The binder, an antibody Fv, covered a surface of helices, glycine-rich loops and short stretches of strand, where exposed hydrophobic side chains lay among arginines and acidic residues. This surface belonged to the gamma subunit of a 2-oxoglutarate oxidoreductase from the TACK group of archaea, possibly to just one domain of it. Every structure, and every gain, loss or tie described here, was estimated by computation rather than measured.

Target sequence: MSSGSKHEIVIAGRGGQGILLAGYILGKALVDEGYYVVNSEEYSAETRGGDSKAELIVAKDEEPDLMTVQRADIAAFMYTDQMSKYYKLVGKSATLVLDSTFIKEAPKDAGKVFMAPFTDVAEKQVGNIRAANMVMLGYFAAKTGLVGLDPLINAMKSVTNPNWVEVNAKALKAGYELV

Starting binder: VH: QVQLQQSGAELVKPGASVKLSCKASGYTFTEYFMYWVKQRPGQGLEWIGEIYPGYGKANFNEKFKSKATLTVDKSSSTAYMQLSSLTSEDSAVYYCTREGGDDYWGQGTLVTVSA VL: DIQMTQSPASLSVSVGETVTITCRASENVIRLLAWYQQKQGKSPQLLVYAHQPAVDGVPSRFSGSGSGTQYSLKINSLQSEDFGSYYCQHLKDPPFTFGGGTKLEIK

Predicted structure:
């Protein structure tokens, strides 16, 4: 790993789960906190067959020289099919963040695994299932320690339609507070 | 194979209501949003709203919030849209389509509002 | 709500020509934008999402580009089967509104 790279992050799920928006918000929050972030649109775009993937290269002290994730040390998955498809990008000691609404078992050879039912929480606690990606992102922040809740809320506010800000903030908080 | 089969054409009078159906097969109905889209003859596409069948909660384009009601029947894997207080402006083809990035649309239902 | 302004409303072009259709969003949609093709009498078909081909079989002559509020669909070397209507749609937050459409006609 080059001296400029600290984290290689993959977030993936099926189309419609707001994966690209979640990746954008995470990247913006990290930039606002002083990290260098590469979120290449060529590598973070949705793929054929209903896939959605965001890739972030994050470094604190210097700009990364990578354009795409080679071996993720942190990965988040919101649907089983995309976990199976993109697990090849995940390093042996990686931290996994999984939506247990859809993903019932972590890979057997996984490193550290955090699972919570982001989609169910969005439905039942937040009252809007469209906010499942924000529940995931709040949980991601709490479990990885990569970014705090307030920077995520601020980044979300800067890009989100005003009609969705309250719901998304509630979802980020709910995810952050999950055990 | 994923399929969305919509109900047949409707001829209705102004002021009435109509309920359109969209029967899904080939996938887990409760795990994907269903959109509804309006297209007037010779006009563009309008996003009406969406429903998540697992929960049954809908989101709407504000323009259609008082016009359309979205429901589902999970046991038959069928989504419904009811259009109320029909006027000539409601004459259109109505599509259902499953969100998921892999392009599944119903065949459309023609609604004609005529005195 | 996000308003999508699509231009031109129509084009008359010949087979083999290159066409660009544009779509402007009323706010940054952060590349969460789809392009649809609709042939007369048919349901719309998704071509491009976030600048990537949405399904297998979309010809390489179709490409999306843009960022922020300004987006384009380019069709290189038009084929006879490409005539029809084209729509953009943002997918950032509901409501997921469409552009007004572009009718692509054979000259």
């Amino acid at each position: 790993m080059s001296s400029g790279s600290k984290h290689e992050i993959v977030i993936a799920g099926r189309g419609g789960q707001g994966i690209l928006l979640a990746g954008y918000i995470l990247g913006k929050a990290l930039v606002d906190e002083g990290y260098y972030v590469v979120n290449s649109e060529e590598y973070s775009a949705e793929t054929r067959g209903g896939d959605s993937k965001a890739e972030l290269i994050v470094a604190k002290d210097e700009e990364p020289d990578l354009m795409t994730v080679q071996r993720a040390d942190i990965a988040a998955f919101m649907y089983t099919d995309q976990m199976s498809k993109y697990y090849k990008l995940v390093g042996k000691s990686a931290t996994l963040v999984l939506d247990s609404t859809f993903i019932k078992e972590a890979p057997k050879d996984a490193g550290k695994v955090f699972m919570a039912p982001f989609t169910d929480v969005a439905e039942k606690q937040v009252g809007n299932i469209r906010a499942a990606n924000m529940v995931m992102l709040g949980y991601f922040a709490a479990k990885t320690g990569l970014v705090g809740l307030d920077p995520l809320i601020n980044a979300m506010k800067s890009v989100t339609n005003p009609n969705w800000v309250e719901v998304n903030a509630k979802a980020l908080k709910a995810g952050y507070e999950l055990v | 194979q994923v399929q969305l089969q919509q109900s047949g054409a409707e001829l209705v009078k102004p002021g009435a209501s109509v309920k359109l159906s969209c029967k899904a097969s080939g996938y887990t109905f409760t795990e994907y949003f269903m959109y509804w889209v309006k297209q007037r003859p010779g006009q563009g596409l309008e996003w009406i709203g969406e429903i998540y069948p697992g929960y049954g909660k809908a989101n709407f384009n504000e323009k259609f919030k008082s016009k359309a009601t979205l429901t589902v029947d999970k046991s038959s894997s069928t989504a419904y849209m009811q259009l109320s207080s029909l006027t000539s402006e409601d004459s259109a083809v109505y599509y259902c389509t499953r969100e998921g990035g892999d392009d599944y649309w119903g065949q459309g239902t023609l609604v004609t509002v005529s005195a | 709500d996000i308003q999508m302004t699509q231009s031109p409303a129509s084009l008359s072009v010949s087979v083999g020509e290159t066409v660009t259709i544009t779509c402007r969003a009323s706010e940054n949609v952060i590349r969460l934008l789809a392009w649809y093709q609709q042939k007369q009498g048919k349901s719309p078909q998704l071509l491009v999402y976030a600048h990537q081909p949405a399904v297998d079989g979309v010809p390489s002559r179709f490409s999306g580009s843009g960022s922020g509020t300004q987006y384009s669909l380019k069709i290189n070397s038009l084929q006879s089967e490409d005539f029809g209507s084209y729509y953009c749609q943002h997918l950032k937050d509901p409501p997921f509104t469409f552009g007004g459409g572009t009718k692509l006609e054979i000259k």

Binder residues are marked HC (heavy chain) or LC (light chain) and numbered sequentially along each chain; unmarked residues are the target's. Each step was built on the baseline, the best design up to that point.

## Step 1: HC 55, HC 100 and LC 30

The first variant combined Y to T at HC position 55, G to A at HC position 100 and I to Q at LC position 30. It was predicted to bind far less tightly than the baseline.

No reliable pose emerged. Previously, HC Y55 had rested against E123, HC G100 had grazed G15 and G50, and LC I30 had lain on L21 and Y24. Polar glutamine plausibly suited that hydrophobic patch poorly, but any of the substitutions could have been responsible.

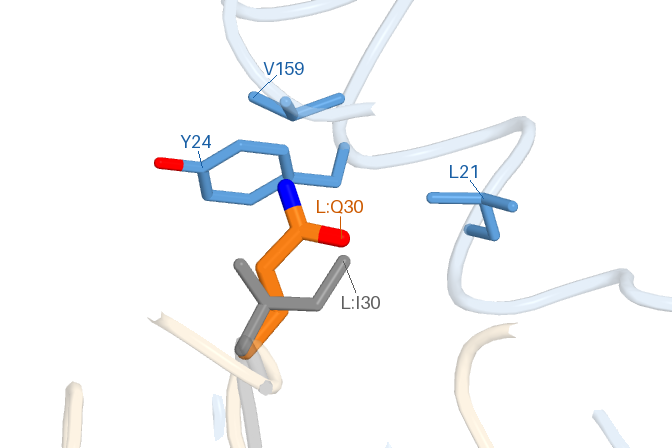
LC I to Q at position 30, laid onto the earlier pose near L21, Y24 and V159, with the old side chain gray, the new one orange and target residues blue. In every panel, a dashed line is a polar contact in that particular model; the text follows the consensus of the predictions, so the two can differ.

## Step 2: LC 55

The substitution V to D at LC position 55 was predicted to bind about the same as the baseline, which was kept.

The valine, in CDR-L2, had only brushed R48. Aspartate might have paired with that arginine but formed no lasting target contact. Elsewhere, HC E31 gained packing against Y79 and LC E27 against N161, without evident benefit.

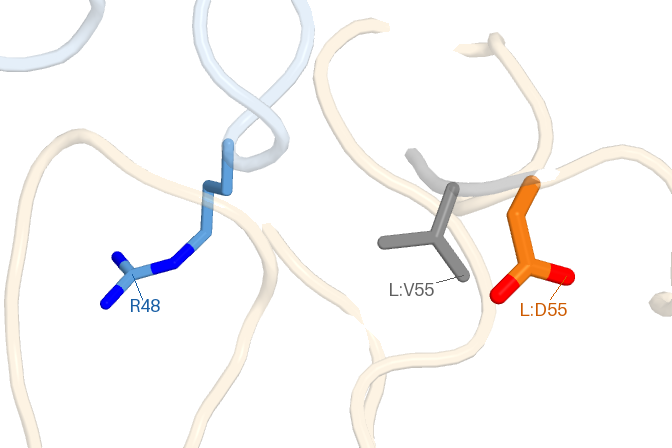
LC V to D at position 55, with target R48.

## Step 3: HC 31

With E to F at HC position 31, the binder fell far below the baseline in predicted affinity.

The glutamate, in CDR-H1, had hydrogen-bonded to Y79, packed against F102 and bonded to R14 through its backbone. Phenylalanine gave no dependable pose. Despite its aromatic neighbors, this position seemed to need a polar group that a plain ring could not supply.

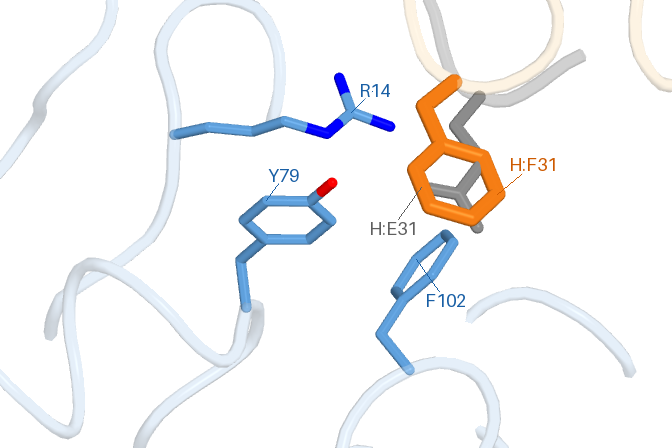
HC E to F at position 31, with target R14, Y79 and F102.

## Step 4: HC 100, LC 94 and LC 96

A variant carrying G to Y at HC position 100, P to W at LC position 94 and F to Q at LC position 96 was expected to bind less tightly than the baseline.

HC Y100 reached G16, while HC E99 lost its contact there. LC W94 preserved the proline's packing and backbone hydrogen bond with W164 but no longer touched R130. LC Q96 also let go of R130, against which the phenylalanine had lain. Uncovering this arginine was a plausible cause, though it was not isolated.

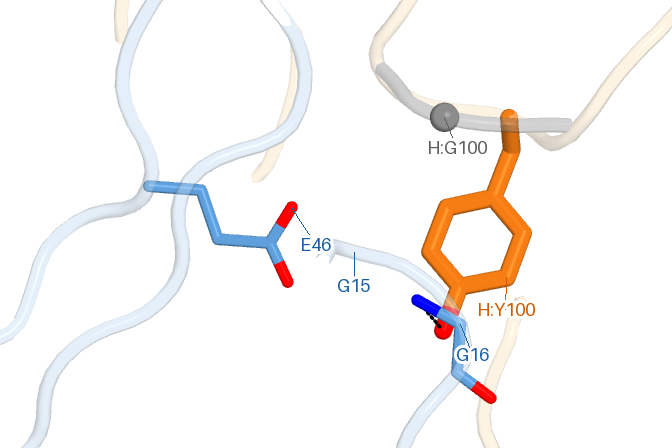
HC G to Y at position 100, with the old binder laid onto the new pose near target G15, G16 and E46.

## Step 5: HC 99, LC 32 and LC 49

Next came E to A at HC position 99, L to F at LC position 32 and Y to K at LC position 49. Against the baseline, predicted binding was weaker.

Alanine surrendered the glutamate's salt bridge with R130 and its packing on G16. LC F32 extended the leucine's contact from L20 to L21, although LC I30 lost L21. In the framework, LC K49 added a salt bridge to the tyrosine's former contact with E46. New hydrogen bonds, from HC Y35 to R130 and HC Y52 to R14, apparently did not offset the losses.

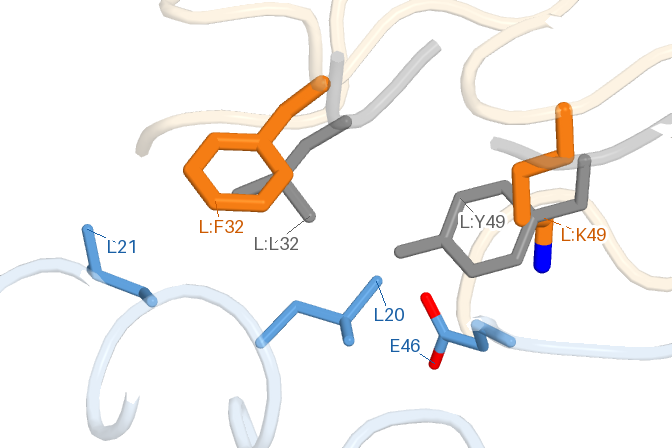
LC L to F at position 32 and Y to K at position 49, with target L20, L21 and E46.

## Step 6: HC 31, LC 32 and LC 49

With E to L at HC position 31, L to Y at LC position 32 and Y to R at LC position 49, the binder was predicted to underperform the baseline by a wide margin.

The complex could not be modelled with confidence. Leucine removed the group that had bonded to Y79, tyrosine added bulk beside L20, and arginine replaced the ring against E46. Their separate effects remained unknown.

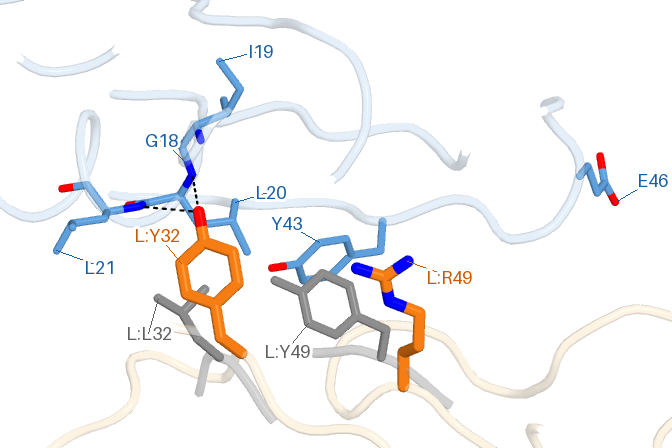
LC L to Y at position 32 and Y to R at position 49, with target G18, I19, L20, L21, Y43 and E46.

## Step 7: HC 52, HC 99 and LC 56

The variant with Y to R at HC position 52, E to G at HC position 99 and D to Y at LC position 56 was computed to bind far less tightly than the baseline.

Again the pose was uncertain. The substitutions removed the acids paired with R130 (HC E99) and R48 (LC D56), and put a positive charge where HC Y52 had lain on I129. Together they probably made the binder a poorer electrostatic match for these arginines.

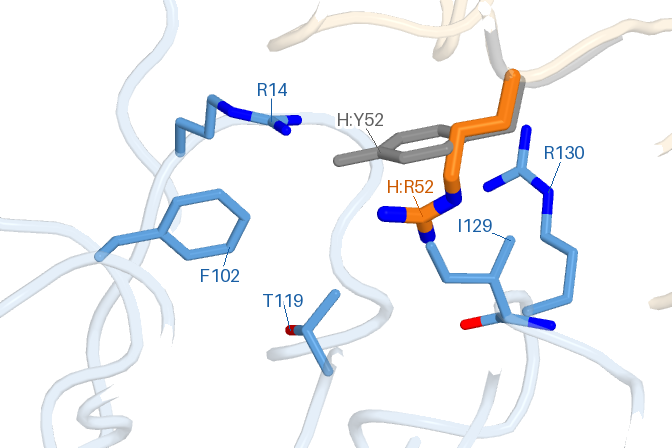
HC Y to R at position 52, laid onto the earlier pose near target R14, F102, T119, I129 and R130.

## Step 8: LC 93, LC 94 and LC 96

CDR-L3 received D to G at LC position 93, P to H at position 94 and F to W at position 96. Predicted binding was much weaker than the baseline's.

Glycine scarcely reached W164, whereas aspartate had packed against both it and N161. Histidine stayed on W164 but lost the proline's backbone hydrogen bond and R130 contact. Tryptophan still lay against R130, while LC I30 slipped off L21. Exchanging proline and introducing glycine may also have loosened the loop.

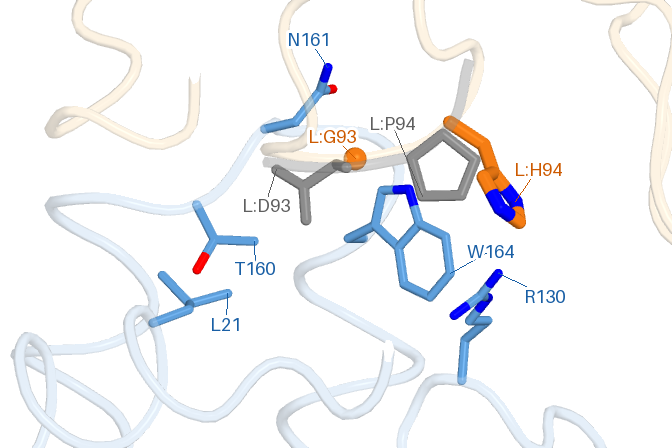
LC P to H at position 94 and D to G at position 93, with target L21, R130, T160, N161 and W164.

## Step 9: HC 31

With E to Y at HC position 31 alone, modelled affinity dropped far below the baseline.

Tyrosine retained the backbone bond to R14 and the packing on F102, and HC Y35 gained a hydrogen bond to R130. The bond to Y79, however, disappeared. Alongside step 3, this suggested that a ring, even with a hydroxyl, could not replace the flexible carboxylate.

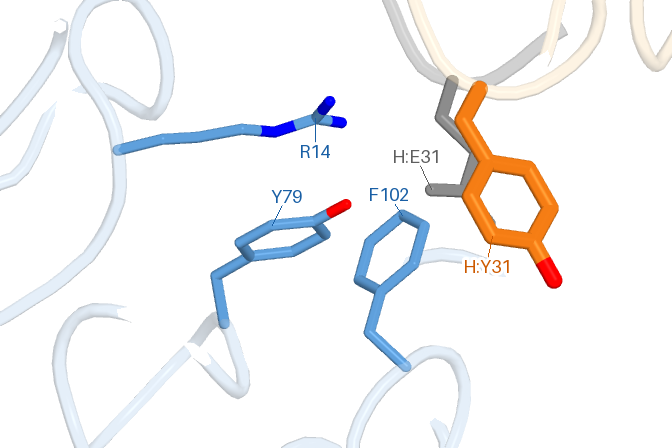
HC E to Y at position 31, with target R14, Y79 and F102.

## Step 10: HC 35, LC 93 and LC 96

A variant with Y to Q at HC position 35, D to F at LC position 93 and F to Y at LC position 96 was predicted to bind more tightly than the baseline, and replaced it.

LC F93 kept the aspartate's contact with W164 and exchanged N161 for L21 and T160, a largely nonpolar setting suited to a ring. LC Y96 retained the packing against R130 and added a hydrogen bond. HC Q35, like the tyrosine before it, only skimmed R130. HC E31 also settled against Y79, and LC E27 against N161. The CDR-L3 substitutions offered the likeliest explanation, but neither was tested alone.

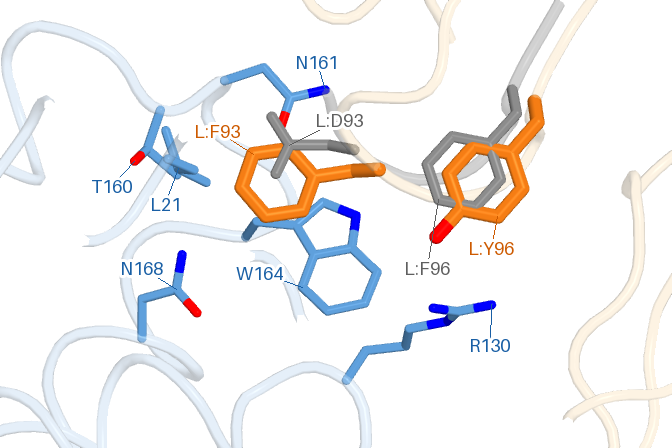
LC D to F at position 93 and F to Y at position 96, with target L21, R130, T160, N161, W164 and N168.

## Step 11: HC 31, LC 31 and LC 49

The substitutions were E to L at HC position 31, R to K at LC position 31 and Y to E at LC position 49. Compared with the new baseline, the variant was predicted to bind more weakly.

The pose shifted. HC L31 kept the R14 backbone bond and packed against Y79 and F102, but could not hydrogen-bond to Y79. LC K31 paired with E42 instead of the arginine's partner, E41. LC E49 gave up the tyrosine's packing and hydrogen bond with E46 and lay against T47, perhaps because the acids repelled each other.

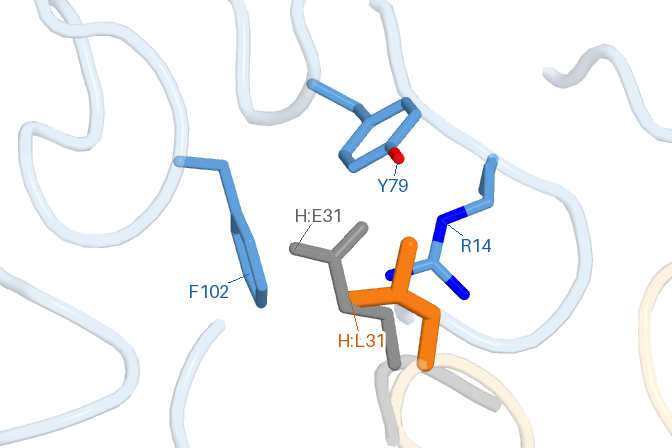
HC E to L at position 31, with target R14, Y79 and F102.

## Step 12: LC 32

With L to D at LC position 32, the binder outperformed the baseline in predicted affinity and was carried forward.

Local contacts did not explain this: leucine had by then touched L20 and L21, whereas aspartate touched only L20. The binder did change its pose, however. HC K57 reached E123, HC E99 left G16 and formed a salt bridge with R14, and HC G101 made a backbone-to-backbone hydrogen bond with G50. The benefit probably came from this repositioning as a whole.

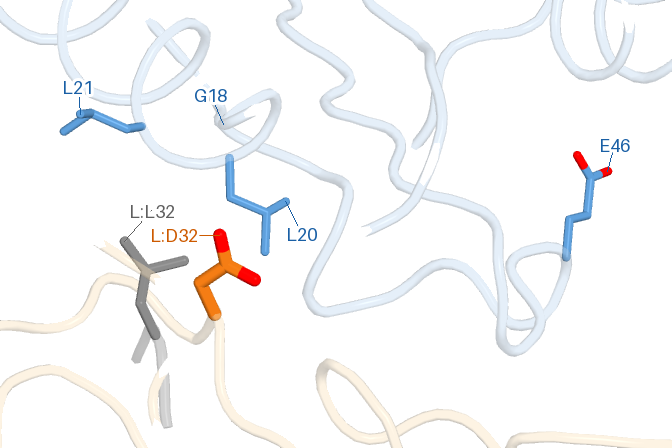
LC L to D at position 32, with target G18, L20, L21 and E46.

## Step 13: HC 55, HC 101 and LC 49

A variant with Y to F at HC position 55, G to E at HC position 101 and Y to G at LC position 49 was expected to bind less tightly than the baseline.

HC F55 still lay against D120, E123 and I129 but lacked the hydroxyl that had bonded to D120. HC E101 touched R14, yet lost the G50 backbone bond and brought its charge close to the similarly charged D81. LC G49 abandoned the tyrosine's contact with G15 and just grazed T47. As the pose moved, HC E99 traded its R14 salt bridge for G16, LC Q52 left T47, and LC A54 lost its backbone bond with G49. No single cause could be separated.

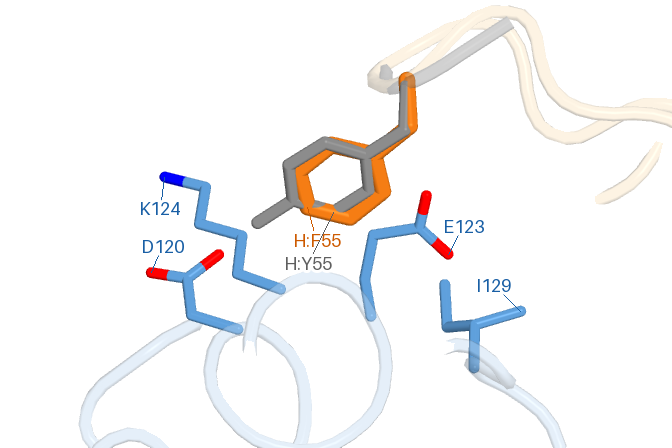
HC Y to F at position 55, with target D120, E123, K124 and I129.

## Step 14: HC 102

The substitution D to P at HC position 102 left predicted binding about level with the baseline, and was not retained.

In CDR-H3, proline lay against G49 where aspartate had lain against G50. LC Y49 gained contacts with G50 and S52, while HC E99 lost its R14 salt bridge and LC Q52 its T47 contact. These changes seemed to balance, suggesting that neither the aspartate nor that bridge was indispensable.

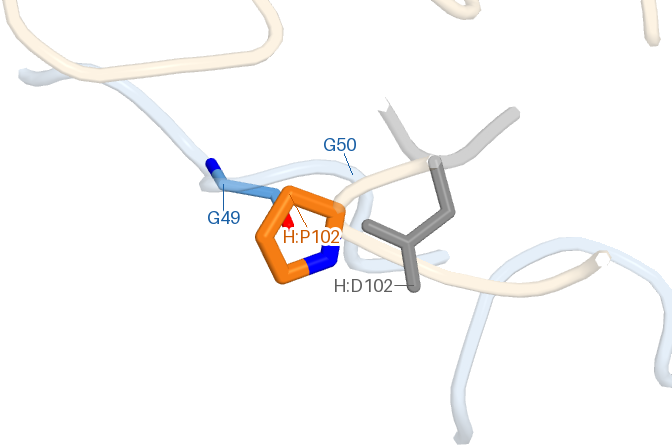
HC D to P at position 102, with target G49 and G50.

## What the predictions favored

The best design came from step 12. It carried Y to Q at HC position 35 and, on the LC, L to D at position 32, D to F at position 93 and F to Y at position 96. Its interface was modelled with confidence, and it was predicted to bind far better than the starting binder.

Final binder: VH: QVQLQQSGAELVKPGASVKLSCKASGYTFTEYFMQWVKQRPGQGLEWIGEIYPGYGKANFNEKFKSKATLTVDKSSSTAYMQLSSLTSEDSAVYYCTREGGDDYWGQGTLVTVSA VL: DIQMTQSPASLSVSVGETVTITCRASENVIRDLAWYQQKQGKSPQLLVYAHQPAVDGVPSRFSGSGSGTQYSLKINSLQSEDFGSYYCQHLKFPPYTFGGGTKLEIK

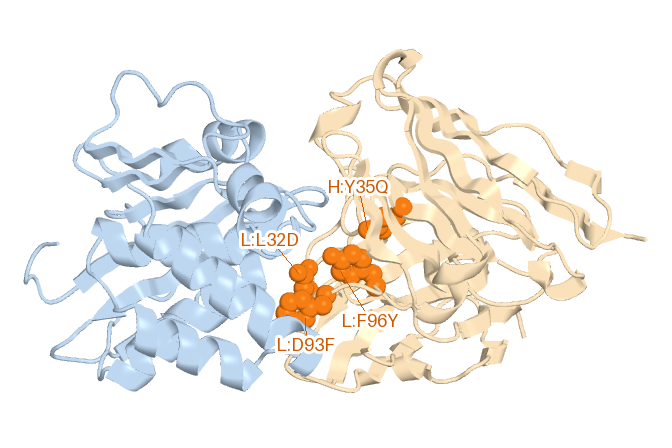
The whole final complex, with the target pale blue, the binder pale orange and side chains that differ from the start as orange spheres.

The clearest evidence from single substitutions favored glutamate at HC 31, bonded to Y79 beside R14 and F102, and aspartate over leucine at LC 32. Combined substitutions pointed to a hydrophobic ring at LC 93 against L21 and W164, proline at LC 94, and a hydrogen-bonding tyrosine at LC 96 against R130.

The favored model also placed nonpolar LC I30 on L20, L21 and Y24, and HC F33, Y52 and Y55 on I129, with the last bonded to D120. Complementary charges paired HC E50 with R130, HC E99 with R14, LC D56 with R48, HC K57 with E123 and LC R31 with E41. Backbone hydrogen bonds, including that of HC G101, held the G49–G50 loop. LC 55 and HC 102 tolerated the replacements tried.

The predictions argued most strongly against aromatic residues at HC 31. More tentatively, since these changes came in groups, they disfavored removing the acid at HC 99, replacing LC Y49, stripping CDR-L3 packing from R130 and W164, and placing a negative charge near D81.